Side-chain replacements in an antibody Fv against a PRC-barrel protein

The target is a PRC-barrel domain-containing protein from a Euryarchaeota archaeon.

Target sequence (residues unprefixed): MAKILAKNLTNKRVMLTDGSELGIVYNVIMESKTGELLYLMVKPNSFVDTSKYKNQDNYLLIPFNAVRAAKDYAIVDKKMMTGSDFD

Starting Fv (heavy chain H:, light chain L:, each numbered sequentially): VH: QVQLVQSGAEVKKPGASVKVSCKASGYTFTDYIYTWVRQAPGQGLEWMGWIIAHDGGTNYAQRLQGRVTMTTDTSTSTAYMELRSLRSDDTAVYYCARKSLRPGSDDRRYGPPWGQGTLVTVSS VL: DIQMTQSPSSLSASVGDRVTITCRASQSIDDDLNWYQQKPGKAPKLLISAASSLVSGVPSRFSGSGSGTDFTLTISSLQPDDFATYYCQQGDVLSSTFGQGTKLEIK

Folding the sequences together gives this model.
């Protein structure tokens, strides 16, 4: 995982490692006391079934540690997107 | 009905460039990723990279970085792959294939369709 | 890059045989493994996606298994149409790789 400026994540398109496109980064959620980055807050594409993913107020909440690369896209590890894949 | 048709065979000299086309029909072109794969004579398959049709985003195999350019023309539903500074070891059949952008979908659509292949021969 | 190693490189078998082809990844790829069949002069044909998901229209004698680093393609009762070269592929969009291939020939 490369170093990423949080500003650079905003408005990036989000793709899973299998090539599926989820949406666009809206914001990043940080733990206020520690500065730890917790979640990527993603506005989902219209065809995405948000019930399959952790979500809040119609935004997907993607664990920040699931981000594998952030060039033109934020590439997210598909395994880390489901509860069964987090163990 | 759903198909990818590639441009015809090409013979090139070392140092030249080749641009292979891959025309889609029977579906919405912009909903997909277009992947390019090549196969040298008697050899296995080599992934070259991909392009996302709706925005032109690309990712290339590191060995080809700097020599390959992938583009699309949405008005003609066509993907293109250009390989520059050709060498004799670029002689291969070049295939295009599509892949769905939809999350959670079965990845059974990483081809079909594949294009029929385009032989590019690089010889002096 | 993740290296994909297939075994064996070639295999001779008879119609009706059960055959097994293996693919090993140099690091864990979970279930992100596809199997393809290729006949001479033709584009590859996808058989199995996600390690074990049989593609619609592919005969049920084909099956896939495995996760992590070790994967297997099995043909339960070989048919004449099955003589071809088989490739595994890890499908990570950052850098996808194919195994070197396994040629399945008639004995």
């Amino acid at each position: 995982m490369a170093k990423i400026l949080a500003k650079n994540l905003t408005n990036k398109r989000v793709m899973l490692t299998d090539g599926s496109e989820l949406g666009i980064v809206y914001n990043v959620i940080m733990e206020s006391k520690t500065g730890e980055l917790l979640y990527l807050m993603v506005k989902p594409n219209s065809f995405v079934d948000t019930s399959k993913y952790k979500n809040q107020d119609n935004y997907l909440l993607i664990p920040f540690n699931a981000v594998r690369a952030a060039k033109d896209y934020a590439i997210v590890d598909k395994k880390m997107m489901t509860g069964s894949d987090f163990d | 009905q759903v198909q990818l048709v590639q441009s015809g065979a090409e013979v090139k000299k070392p140092g030249a460039s080749v641009k292979v086309s891959c025309k889609a029909s029977g579906y919405t072109f912009t909903d997909y990723i277009y992947t390019w794969v090549r196969q040298a004579p008697g050899q296995g398959l080599e992934w070259m990279g991909w392009i996302i049709a709706h925005d032109g985003g690309t990712n290339y195999a590191q060995r080809l970085q700097g020599r390959v350019t992938m583009t699309t023309d949405t008005s003609t539903s066509t993907a293109y792959m250009e390989l520059r500074s050709l060498r004799s070891d670029d002689t291969a059949v070049y295939y295009c294939a599509r892949k769905s952008l939809r999350p959670g979908s079965d990845d059974r659509r990483y081809g079909p369709p594949w294009g029929q292949g385009t032989l590019v021969t690089v010889s002096s | 890059d993740i290296q994909m190693t297939q075994s064996p490189s070639s295999l001779s078998a008879s119609v009706g045989d059960r055959v097994t082809i293996t693919c090993r990844a140099s690091q864990s790829i979970d279930d992100d493994l596809n199997w393809y069949q290729q006949k001479p002069g033709k584009a590859p044909k996808l058989l199995i996606s996600a390690a074990s998901s049989l593609v619609s229209g592919v005969p049920s004698r084909f099956s896939g298994s495995g996760s992590g680093t070790d994967f297997t393609l099995t043909i339960s009762s070989l048919q004449p149409d099955d003589f071809a070269t088989y490739y595994c592929q890890q499908g990570d969009v950052l850098s996808s790789t194919f195994g070197q291939g396994t040629k399945l020939e008639i004995k």

Every binding outcome here is inferred from computed structures, and nothing is measured.

The first candidate combines H:Ile52→Leu and L:Val93→Tyr. In the starting baseline, H:Ile52 rests against Met15 and Tyr73, while L:Val93 touches Met15, Thr17 and Ile75 and shares a backbone hydrogen bond with Thr17. The candidate underperforms in silico and is dropped. No reliable binding geometry emerges, so neither replacement can be singled out.

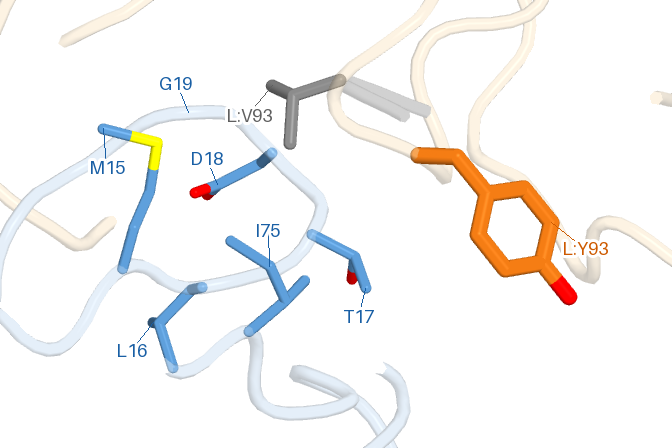
L:Val93→Tyr near Met15, Thr17 and Ile75, with the old side chain gray, the new one orange and target residues blue. Throughout, dashed lines are the polar contacts of just the one model drawn; some don't hold up in repeat predictions, and the text doesn't count them.

Next come H:Lys99→Glu and H:Arg102→Gly in CDR-H3. The lysine hydrogen-bonds to the Asp18 backbone; the arginine lies against Phe47 and bonds to Ser20 through its own backbone. Predicted affinity is lower, and the baseline stands. The pose is uncertain, but an acid near Asp18 or lost packing on Phe47 could be responsible.

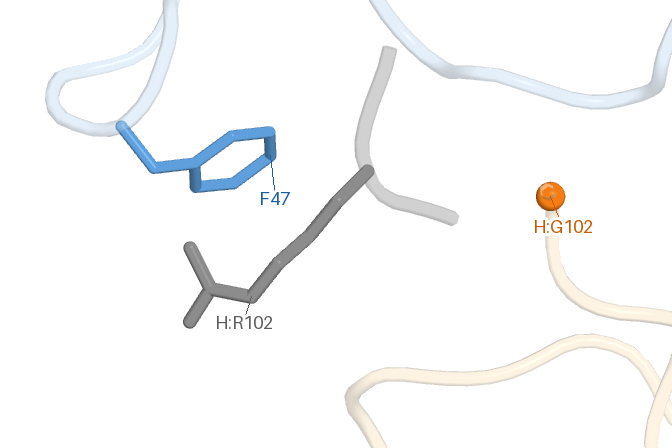
H:Arg102→Gly beside Phe47, with the variant laid onto the earlier design's pose.

H:Ile33→Met changes a CDR-H1 residue that sits against Gly19. Predicted affinity increases sharply, making this the new baseline. The methionine contacts Met15 instead, while H:Pro103 loses contact with Leu22. A longer, unbranched side chain probably reaches hydrophobic surface that isoleucine cannot.

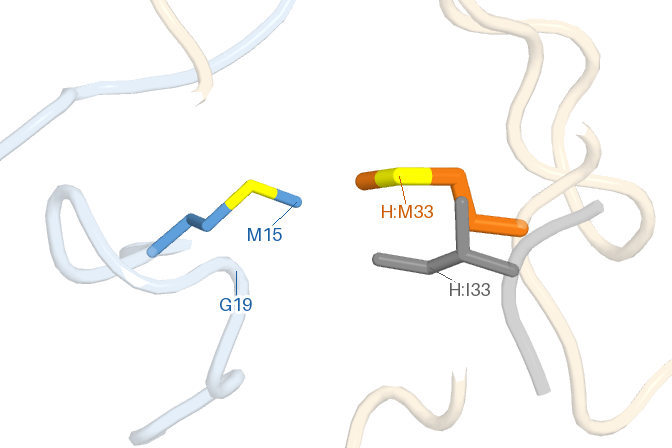
H:Ile33→Met with Met15 and Gly19.

H:Leu101→Phe is paired with L:Asp31→Met. The CDR-H3 leucine leans on Glu21, and their backbones share a hydrogen bond; the CDR-L1 aspartate only grazes Lys78. The pair is predicted to weaken binding greatly and is discarded. Without a dependable pose, contacts cannot explain the loss.

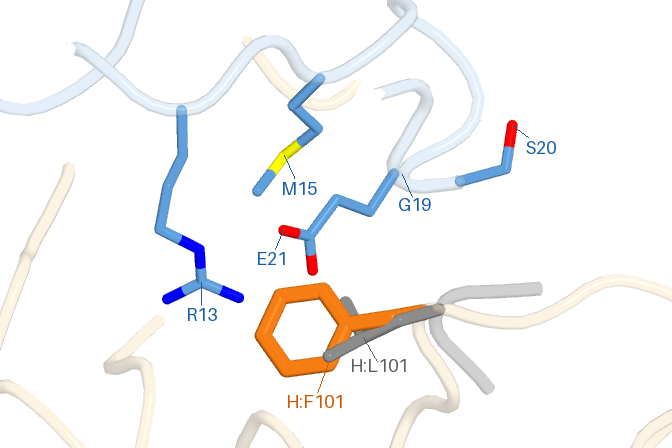
H:Leu101→Phe near Arg13, Met15 and Glu21.

H:Gly57→Lys adds a side chain where CDR-H2 only brushes Asp72 and Tyr73. This candidate outperforms the baseline in silico and takes its place. The lysine settles against both residues, although H:Trp50 loses a contact with Tyr73. Filling the space likely helps, and positive charge may suit Asp72, though no salt bridge appears.

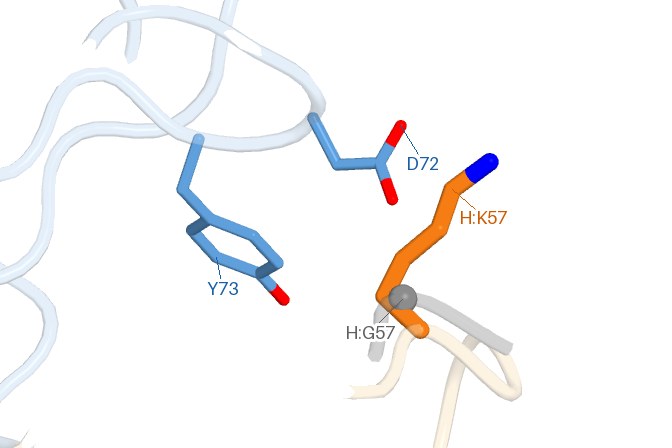
H:Gly57→Lys beside Asp72 and Tyr73.

The next candidate carries H:Arg102→Leu and L:Val93→Ala. The arginine contacts Phe47, and the CDR-L3 valine meets Thr17 through packing and a backbone hydrogen bond. Predicted affinity decreases steeply, so neither is kept. The Fv cannot be placed with confidence. Both side chains shrink, which may cost packing at either site.

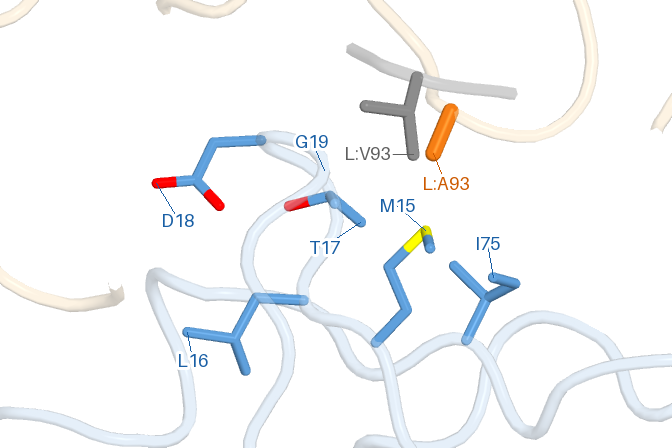
L:Val93→Ala near Met15, Thr17 and Ile75.

L:Leu94→Tyr alters the CDR-L3 residue lying against Arg68, Ala69 and Ile75. It underperforms by a wide margin in silico, and leucine stays. Tyrosine retains only Ile75. L:Val93 gains Met15 and Gly19, but H:Met33 leaves Met15, H:Asp55 loses its packing with Tyr73, and a salt bridge from H:Arg108 to Asp18 disappears. The ring may fit poorly enough to shift the whole interface.

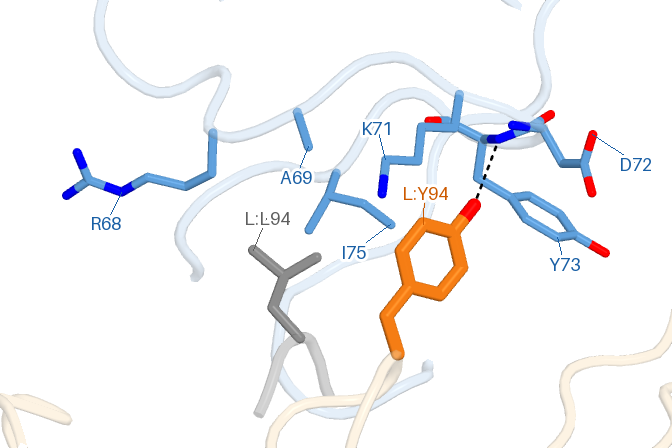
L:Leu94→Tyr among Arg68, Ala69, Tyr73 and Ile75.

H:Asp55→Asn arrives with L:Gly91→Pro. The CDR-H2 aspartate touches and hydrogen-bonds to Tyr73 and lies near the similarly charged Glu21; the CDR-L3 glycine skims Thr17. Predicted affinity is higher, and both enter the baseline. Asparagine keeps the hydrogen bond, proline still hardly meets Thr17, and the H:Arg108 salt bridge to Asp18 is lost. Relief of charge repulsion is plausible, as is a stiffer loop, but the contributions cannot be separated.

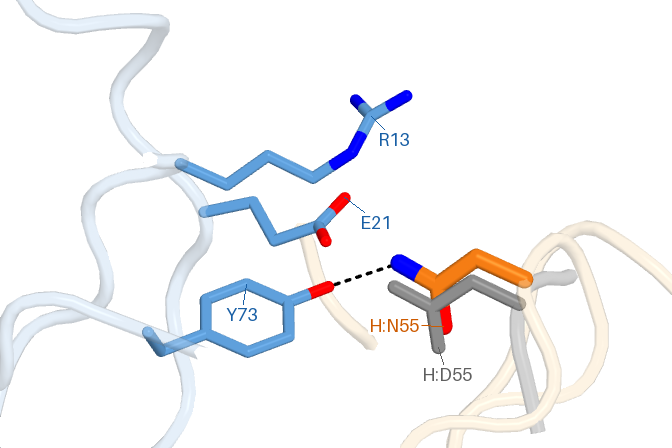
H:Asp55→Asn with Arg13, Glu21 and Tyr73.

L:Val93→Leu lengthens a residue that now touches Thr17 and Asp18 and pairs with the Thr17 backbone. Predicted affinity is much lower, so valine remains. Leucine preserves both interactions with Thr17 and trades Asp18 for Met15. That exchange hardly explains so large a loss; compact, beta-branched valine may better support the local backbone shape.

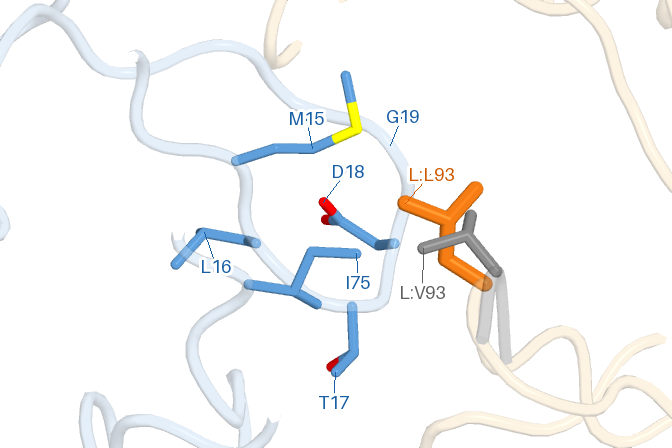
L:Val93→Leu near Met15, Thr17 and Asp18.

H:Lys57→His puts a ring where lysine lies along Asp72 and Tyr73. Predicted affinity is essentially unchanged, and the baseline keeps lysine. Histidine holds both contacts and adds a hydrogen bond to Asp72, while L:Asp92 gains a salt bridge to Arg68. Occupying this space seems to matter more than carrying a full positive charge.

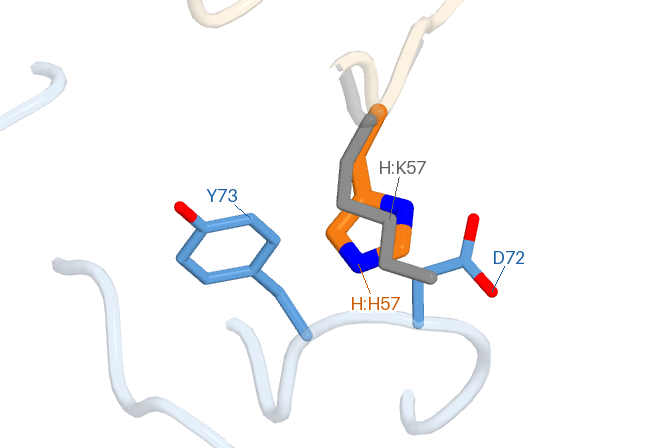
H:Lys57→His beside Asp72 and Tyr73.

H:Leu101→Glu replaces the leucine that rests on Glu21 and bonds to its backbone. The replacement is predicted to weaken binding severely and is set aside. The backbone bond survives, but the new carboxylate sits close to that of Glu21, suggesting repulsion. Packing also disappears between H:Met33 and Met15 and between H:His54 and Glu21.

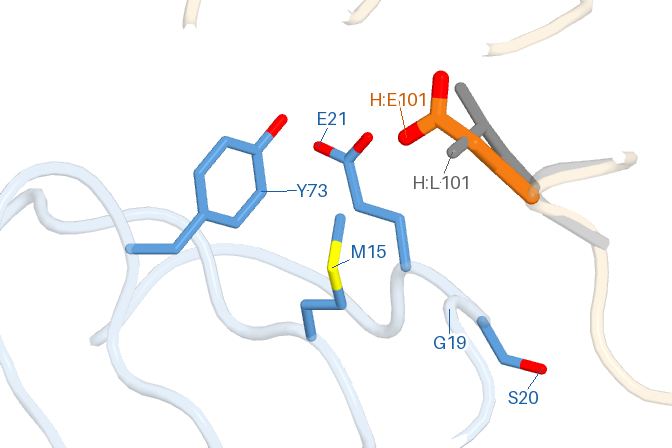
H:Leu101→Glu near Met15, Ser20 and Glu21.

H:Leu101→Phe returns, now with L:Pro91→Leu. The outgoing residues contact Glu21 and, faintly, Thr17, respectively. In silico the candidate underperforms heavily, leaving the baseline intact. Phenylalanine keeps the Glu21 interactions and reaches Met15, while H:Met33, H:Trp50 and H:Ile52 all lose Met15. L:Leu91 grazes Thr17 and Asp18, L:Asp31 gains a salt bridge to Lys78, and L:Asp32 approaches the like charge of Asp18. The ring may displace its neighbors from Met15, though its effect is not isolated.

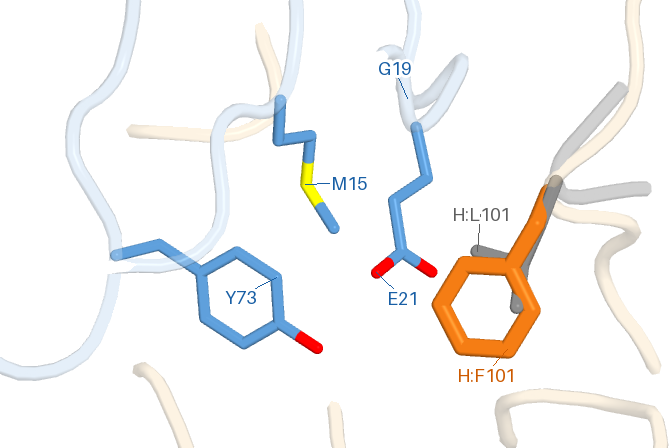
H:Leu101→Phe with Met15, Glu21 and Tyr73.

H:His54→Tyr enlarges a CDR-H2 ring that touches Arg13 and Glu21 and hydrogen-bonds to the latter. The candidate performs about level with the baseline in silico and is not adopted. Tyrosine keeps these contacts and adds hydrogen bonds to Arg13 and Tyr73, which perhaps only repay the cost of displacing water.

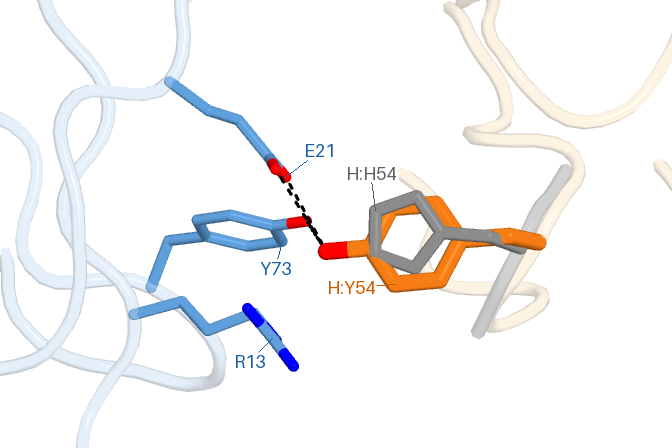
H:His54→Tyr among Arg13, Glu21 and Tyr73.

H:Ile52→Phe changes the CDR-H2 residue nestled against Met15 and Tyr73. A large decrease in predicted affinity follows, and isoleucine is retained. No trustworthy pose is available, but the site may need the shape of isoleucine, which would also fit the earlier candidate containing leucine here.

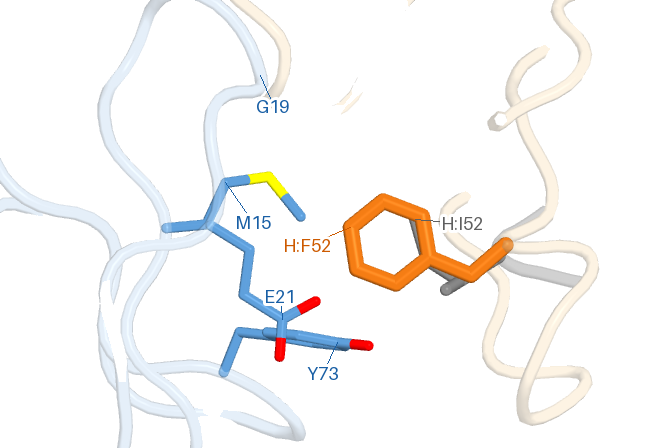
H:Ile52→Phe near Met15 and Tyr73.

H:Leu101→Val and L:Pro91→Gln revisit the leucine against Glu21 and the proline at the edge of Thr17. Together they are predicted to weaken binding, and neither carries forward. Valine maintains the packing and backbone bond with Glu21, while glutamine finds no lasting contact. L:Val93 shifts from Asp18 to Met15 and Ile75. Either a shorter heavy-chain side chain or a looser CDR-L3 could account for the decline.

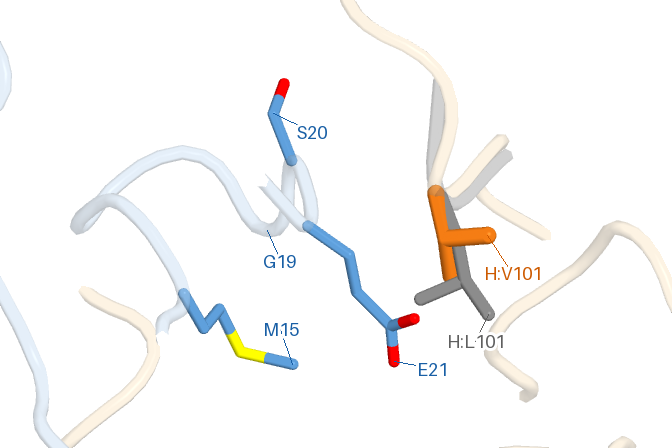
H:Leu101→Val near Met15, Ser20 and Glu21.

L:Leu94→Pro replaces a leucine whose partner in this baseline is Ile75. Predicted affinity is far lower, so the baseline holds. Proline scarcely reaches Ile75, and neighboring L:Val93 exchanges Asp18 for Met15. Lost hydrophobic packing is a likely cause, possibly compounded by proline's constraint on the backbone.

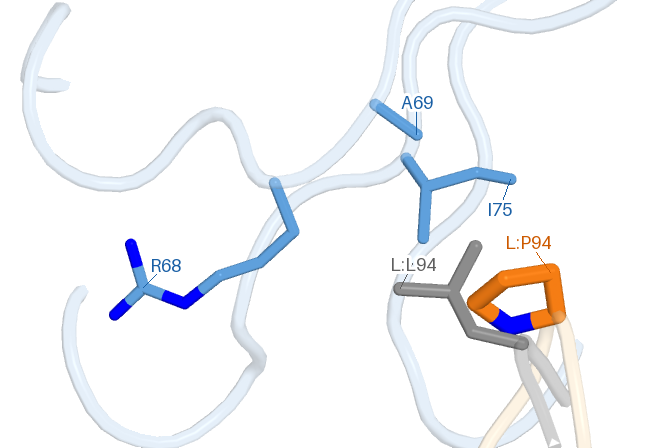
L:Leu94→Pro with Arg68, Ala69 and Ile75.

H:Lys99→Asn swaps the side chain that hydrogen-bonds to the Asp18 backbone for a shorter amide. Predicted affinity stays about the same, and lysine is kept. Asparagine makes no persistent target contact, while H:Pro103 gains Leu22 and L:Val93 gains Ile75. The hydrogen bond may contribute little, or the new packing may offset its loss.

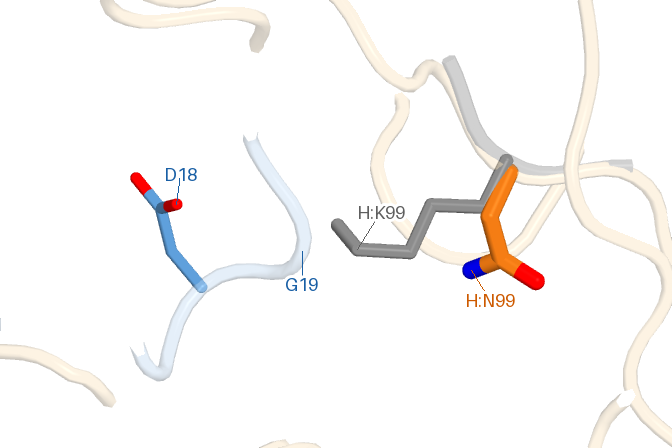
H:Lys99→Asn beside Asp18 and Gly19.

The best design carries H:Ile33→Met, H:Asp55→Asn, H:Gly57→Lys and L:Gly91→Pro. Its predicted affinity is far higher than that of the starting Fv, and its interface is modelled with moderate confidence.

Final sequence: VH: QVQLVQSGAEVKKPGASVKVSCKASGYTFTDYMYTWVRQAPGQGLEWMGWIIAHNGKTNYAQRLQGRVTMTTDTSTSTAYMELRSLRSDDTAVYYCARKSLRPGSDDRRYGPPWGQGTLVTVSS VL: DIQMTQSPSSLSASVGDRVTITCRASQSIDDDLNWYQQKPGKAPKLLISAASSLVSGVPSRFSGSGSGTDFTLTISSLQPDDFATYYCQQPDVLSSTFGQGTKLEIK

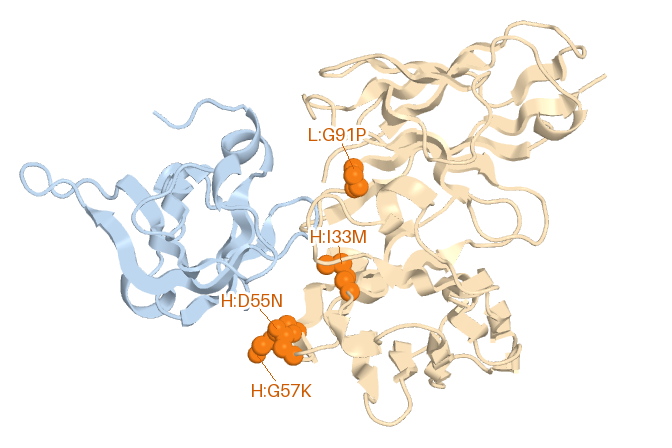
The final complex, with the target pale blue, the binder pale orange and side chains that differ from the start as orange spheres.

The predictions favor a closely fitted hydrophobic cluster around Met15, made of flexible H:Met33, aromatic H:Trp50 and branched H:Ile52. They also favor aliphatic residues of particular size nearby: H:Leu101 and L:Val93, which pair their backbones with Glu21 and Thr17, and L:Leu94 against Ile75. Beside Asp72 and Tyr73, lysine or histidine at H:57 is preferred to glycine. Neutral H:Asn55 and L:Pro91 are supported only as a pair, while H:54 tolerates tyrosine and H:99 tolerates asparagine. At the edges, H:Arg102 and H:Pro103 cover Phe47, and L:Asp32 forms salt bridges with Lys78 and Lys79, though none is tested alone.

The predictions disfavor an acid facing Glu21, aromatic bulk at H:52, L:94 and probably H:101, leucine at L:93 and proline at L:94. Matching shape and avoiding like charges appear to do more for predicted affinity than adding hydrogen bonds.